User: The target is a GYD domain-containing protein from Nitrososphaerota.

Target sequence: MSSSHKLFGIFAIHSPESCPLNNAKSKEVFKEIHNKLQSNAVKYGVQEINGFYMSVLEHEWVILVKSNSAHDIEQLCIESGISSFNTVKIVPLTDYHDVLNRINQNQ

Starting minibinder sequence: SLSPELEELALQAMFVHDQPRFSLSKFMRAYDRYLRAAKREGVKAPDTPMEFLEVAQSAAKRNPKAYERVARRLRAQ

Structure prediction before any mutation:
Amino acid sequence: MSSSHKLFGIFAIHSPESCPLNNAKSKEVFKEIHNKLQSNAVKYGVQEINGFYMSVLEHEWVILVKSNSAHDIEQLCIESGISSFNTVKIVPLTDYHDVLNRINQNQ
Amino acid sequence: SLSPELEELALQAMFVHDQPRFSLSKFMRAYDRYLRAAKREGVKAPDTPMEFLEVAQSAAKRNPKAYERVARRLRAQ
Repeated sequence: MSSSHKLFGIFAIHSPESCPLNNAKSKEVFKEIHNKLQSNAVKYGVQEINGFYMSVLEHEWVILVKSNSAHDIEQLCIESGISSFNTVKIVPLTDYHDVLNRINQNQ
Repeated sequence: SLSPELEELALQAMFVHDQPRFSLSKFMRAYDRYLRAAKREGVKAPDTPMEFLEVAQSAAKRNPKAYERVARRLRAQ
């Protein structure tokens, strides 16, 4: 499959009160999130999930995905339960070396 | 019930799906291998990747020891 897929960062932020470490409802959602995330990636055709990281003290999650559709990523977040207690940003990301190559080609 | 070859392929697909770093292309290659084997055996195969995932999940649930053996073998590669 030809890949025009782009890297996106999913940045999810929750309150201390809704954190899975402190909130029983969020904890139950959290226990299922990885399985749902992987299954919904198949469902919505999300090409890769490259990492799932958390800053516990900042109450912020970072999920790295490759996709050609921000809408697919939105559905991934909603149906996986991420957005049930997080405010979510979906941010296109460009690799450093890709930017460097563009700069060098313009010279 | 799945033949031994189809069960093996389903369990391999489940291992690919379970990896912390998910790759749809690796999962789709596992699906394609399953489709080719199902065709050779003359049996009905899942019509969509999501239906295939359900087959893979069911195979691992029915035979968790077989899944663990497949997973151990694939980690060693």

Reply: Every structure and every change in binding described here is a prediction, not a measurement.

User: Does R21K improve the starting design's predicted binding?

Reply: No, it's roughly neutral. The starting design has no reliable placement on the target, so there are no earlier contacts to compare. The new lysine, in a loop of the binder, rests against the target's N50, but trading one long, positive side chain for another brings no gain. The starting design remains the reference, the best design so far.

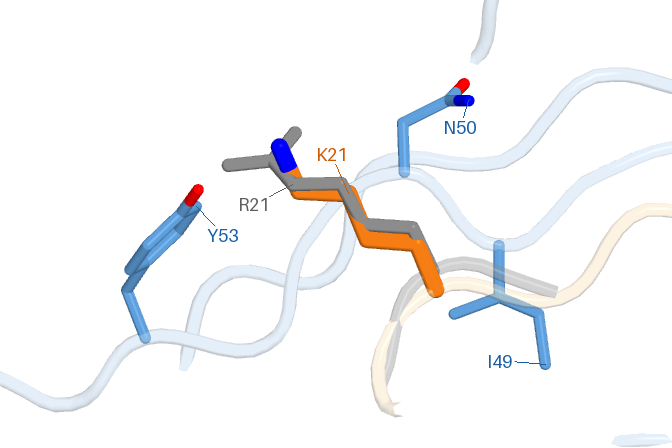
R21K beside the target's I49, N50 and Y53, with the old side chain in gray, the new one in orange and target residues in blue. The close-ups each come from a single predicted structure, whose polar contacts are dashed; the text follows the consensus of the predictions, so the two can differ.

User: Which better describes the H17L variant: a stronger predicted binder than the reference, or a weaker one?

Reply: A stronger one. The model now finds a defined position for the binder, with the backbone of L17, in its first helix, hydrogen bonding to the target's H34. That bond doesn't use the side chain, so the benefit may be indirect, perhaps a steadier helix. H17L is carried forward in the new reference.

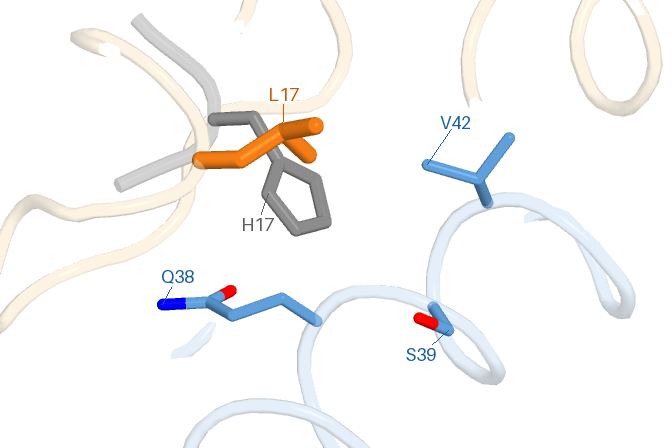
H17L with the target's Q38, S39 and V42.

User: Would you expect S23D to loosen the binder's hold?

Reply: No, the predicted hold is essentially unchanged. The binder's S23 is a loop residue that only grazes the target's Q47 and E48. Aspartate puts a negative charge near the negative E48, which could repel it, but the position seems too peripheral for that to matter much. S23 stays.

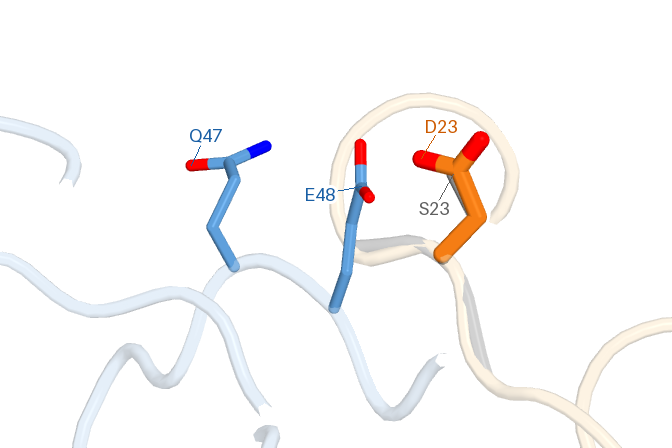
S23D next to the target's Q47 and E48.

User: Does R21Y improve binding in the model?

Reply: No, it makes little difference. The binder's R21 lies against the target's N50 and hydrogen bonds to its backbone. Tyrosine gives up that bond and spreads over N50 and G51, while the backbone bond from the binder's L17 moves from the target's H34 to Q38. The gains and losses may simply cancel, and the reference stands.

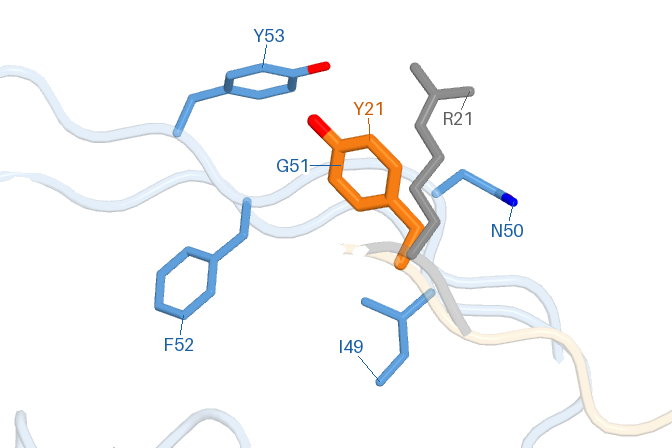
R21Y alongside target residues I49 through Y53.

User: Is the L17I candidate predicted to bind more strongly than the reference, or more weakly?

Reply: Neither; it comes out about equal. The backbone bond from the binder's L17 to the target's H34 disappears, and isoleucine only brushes H34, Q38 and V42. That suggests the bond is dispensable and that either aliphatic side chain can serve here. L17 is kept.

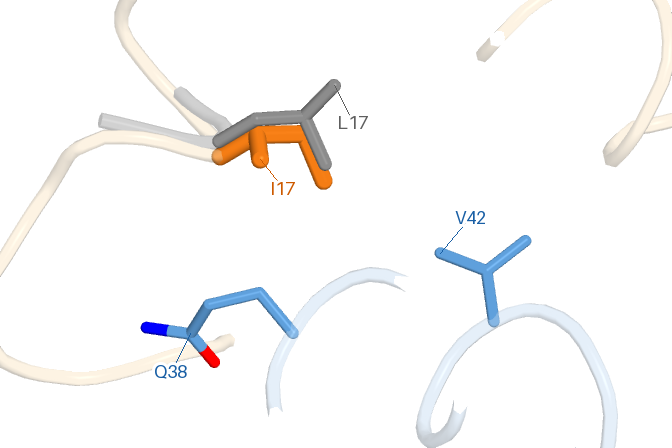
L17I near the target's Q38 and V42.

User: Would you expect D18K and L24Q together to loosen the hold?

Reply: No, they are predicted to tighten it. In the binder's second helix, L24 sits against the target's V42, G45 and Q47 and shares a backbone-to-backbone hydrogen bond with Q47. Glutamine keeps that bond and the contact with Q47, and adds hydrogen bonds to the backbone of A41 and V46. An amide plausibly suits this spot, where a target helix ends in a loop and leaves backbone groups available.

Position 18, in the binder's first helix, skims the target's H34 as aspartate, and H34 and N35 as lysine. Elsewhere, the backbones of the binder's L17 and R21 gain bonds to the target's Q38, and L17 loses its bond to H34. Q24 makes the more obvious new contacts, but this candidate can't separate the two substitutions. Both join the reference.

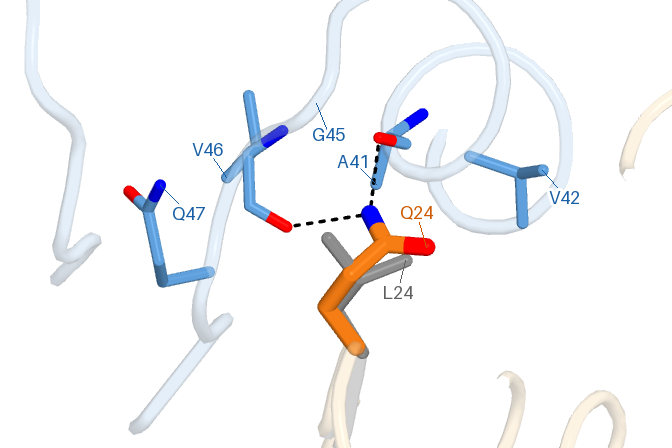
L24Q among the target's A41, V42, G45, V46 and Q47.

User: Does combining L17E with F22S improve predicted binding?

Reply: No, it makes it far worse, and the model can no longer place the binder reliably. In the reference, the binder's loop residue F22 nestles against the target's Q38, A41, V42 and I49, and its backbone pairs with that of I49. Serine is too small and polar to cover this largely hydrophobic patch between helix and strand. Meanwhile, glutamate puts a charge at binder position 17, whose backbone had bonded to Q38. Losing the ring is a plausible cause, but either substitution could be responsible, and neither is kept.

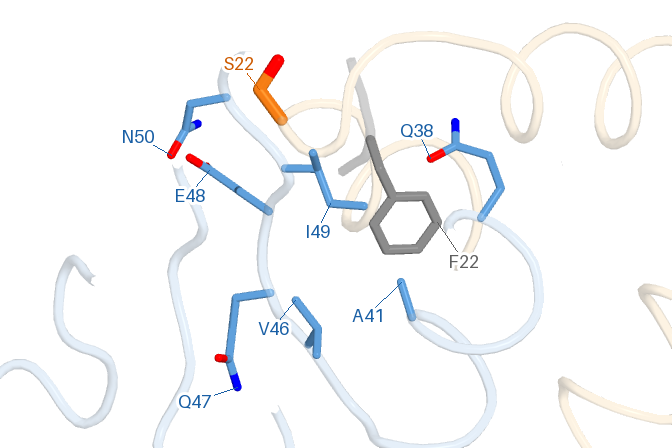
F22S laid onto the earlier design's pose, with the target's Q38, A41 and V46 through N50.

User: Which better describes R21T in the model: stronger than the reference, or weaker?

Reply: Stronger. Threonine keeps the backbone bond to the target's Q38 and the contact with N50, yet gives up arginine's hydrogen bonds to the target's Y53 and the N50 backbone. The contacts alone don't explain the gain. A short, branched side chain may hold the binder's loop in a useful shape, which would fit the larger lysine and tyrosine bringing no benefit in earlier designs. The reference now includes T21.

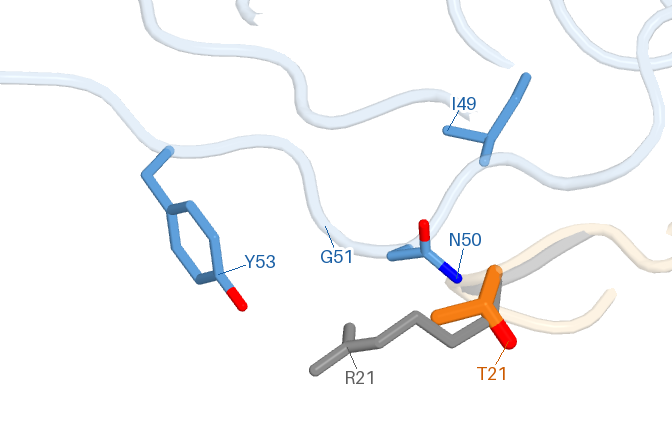
R21T beside the target's I49, N50, G51 and Y53.

User: Should V16I be expected to loosen the hold?

Reply: No, the computed hold is about the same. Valine and isoleucine at this position in the binder's first helix both make only glancing contact with the target's Q38, so the extra carbon probably has little to engage. V16 stays.

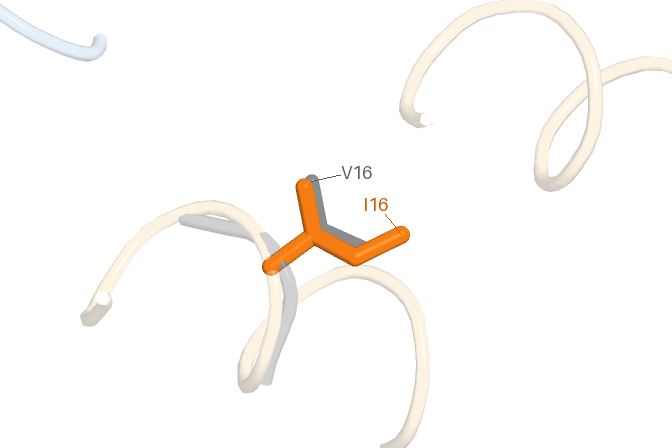
V16I, with no target residue close enough to be drawn.

User: Does P20Y improve predicted binding?

Reply: No, it's roughly neutral. The binder's P20, in the loop, lightly touches the target's H34. Tyrosine extends to the target's F52 as well, but meets both only faintly, apparently too little for an aromatic ring to pay off. The reference keeps its proline.

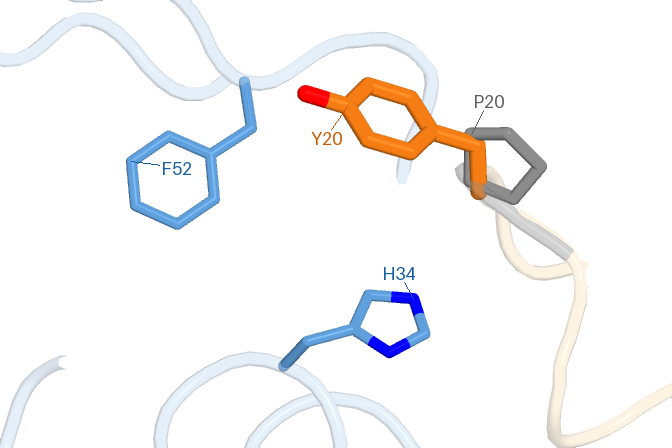
P20Y with the target's H34 and F52.

User: Is the Q19T variant a stronger or a weaker binder by prediction?

Reply: A much weaker one. The binder's Q19, also in the loop, hydrogen bonds through its backbone to the target's H34 and Q38, and T19 makes the same bonds. The contacts therefore don't account for the loss. Branching next to the backbone might strain the loop here, but that is conjecture. Q19 is retained.

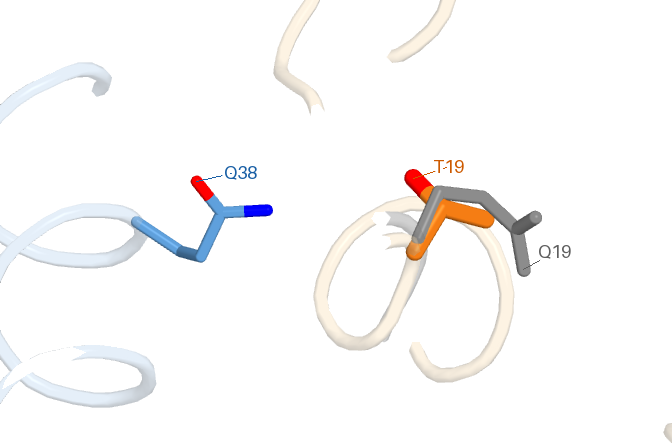
Q19T next to the target's Q38.

User: Would you expect L53Y to loosen the hold?

Reply: Yes, it is predicted to loosen. L53, in the binder's third helix, fits against S39 and V42 on the target's helix. Tyrosine keeps the S39 contact but loses V42. A long, flat ring probably can't settle beside that valine as leucine does, so L53 stays.

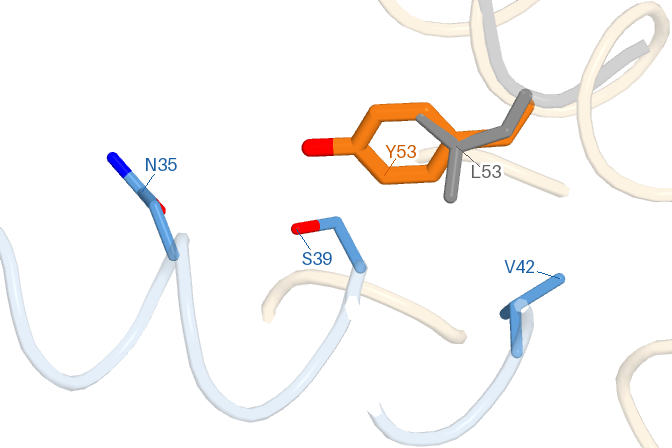
L53Y facing the target's N35, S39 and V42.

User: Does K18S improve binding in the model?

Reply: No, it's about even. The binder's K18 has only slight contact with the target's H34 and N35, and serine with H34 alone. The positive charge thus seems unnecessary. The earlier paired gain could still have come from adding Q24, from removing D18, or from both. K18 remains in the reference.

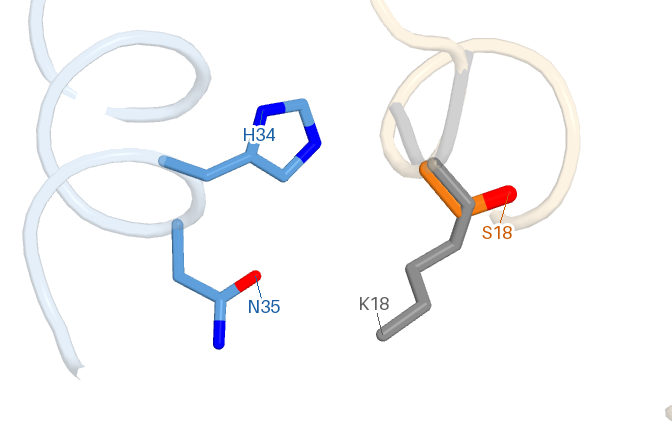
K18S near the target's H34 and N35.

User: Which better describes the L53W candidate: a stronger predicted binder, or a weaker one?

Reply: A far weaker one. Like tyrosine, tryptophan loses leucine's contact with the target's V42, and it lies against N35 and S39 instead. The binder's M50 picks up a contact with S39, while its T21 loses the backbone bond to the target's Q38. The larger ring does more harm, which suggests that bulk here disturbs the fit of the wider interface. The reference is unchanged.

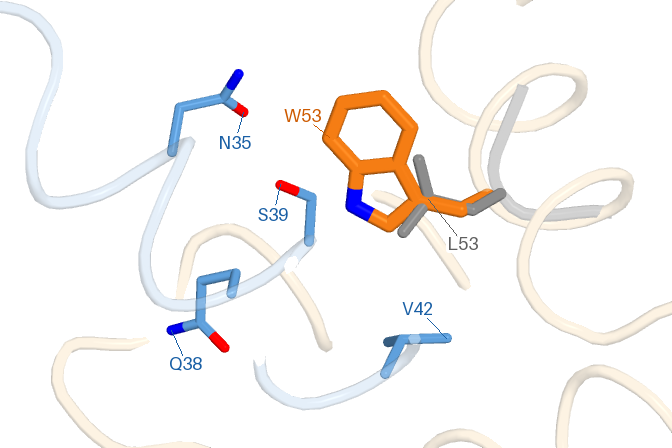
L53W with the target's N35, Q38, S39 and V42.

User: Would you expect P49K to loosen the hold?

Reply: No, the prediction is a tighter hold. P49, in the binder's third helix, hardly reaches the target's V42. Lysine lies against V42 and hydrogen bonds to its backbone, and the binder's Q24 gains a contact with the target's G45. Lysine likely suits this helix end because its carbon chain can cover the valine while its amine reaches a backbone carbonyl. P49K goes into the reference.

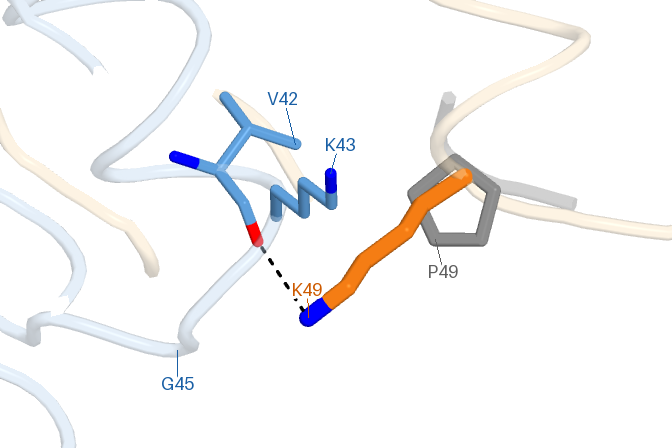
P49K beside the target's V42, K43 and G45.

User: Does Q24N together with S25G improve predicted binding?

Reply: No, it makes it worse. N24 keeps the backbone pairing and contact with the target's Q47, but loses glutamine's hydrogen bonds to the A41 and V46 backbone, along with the G45 contact. Asparagine is one carbon shorter and presumably can't reach. The binder's S25 only skims Q47, and glycine makes no lasting contact and may also destabilize the second helix. Either substitution could contribute, and both are dropped.

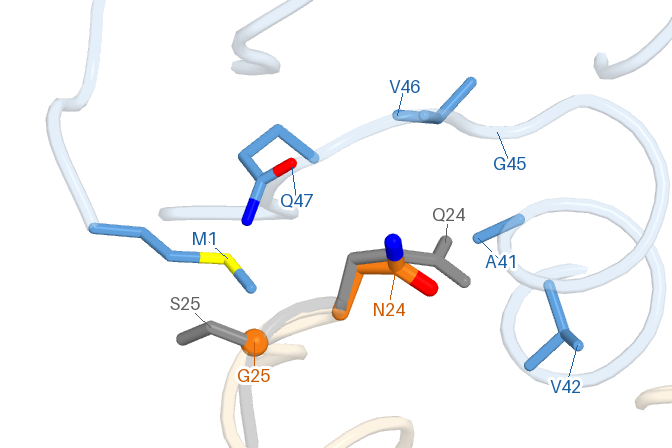
Q24N and S25G with the target's M1, A41, V42, G45, V46 and Q47.

User: Which design is best overall?

Reply: The one carrying H17L, D18K, R21T, L24Q and P49K. It is predicted to bind far better than the starting design, and its modelled interface is confident.

Final sequence: SLSPELEELALQAMFVLKQPTFSQSKFMRAYDRYLRAAKREGVKAPDTKMEFLEVAQSAAKRNPKAYERVARRLRAQ

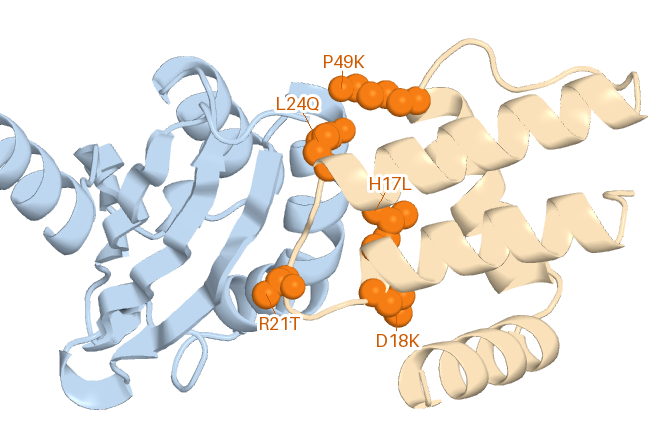
The whole final complex, with the target in pale blue, the binder in pale orange and side chains that differ from the start as orange spheres.

User: What does this target want from a binder?

Reply: The predictions favor covering the target's helix around V42 with well-fitted hydrophobic side chains while hydrogen bonding to the backbone nearby. The binder's F22, F27, M50 and L53 all meet V42, with F22 bridging to the strand at I49 and M50 reaching K43. Long side chains with polar tips suit the helix end: the binder's Q24 bonds to the target's A41 and V46 backbone, and its K49 to that of V42.

The binder's own backbone matters too. Positions 17, 19 and 21 bond to the target's Q38, position 19 also to H34, and positions 22 and 24 pair with I49 and Q47. In this stretch the predictions favor leucine or isoleucine at 17, glutamine at 19 and the compact threonine at 21. Binder positions 16, 18, 20 and 23 tolerate the substitutions tried.

They disfavor bulky aromatics at binder position 53, threonine at 19, and the pairs L17E with F22S and Q24N with S25G, so the ring at 22 and the reach of Q24 are safest left intact.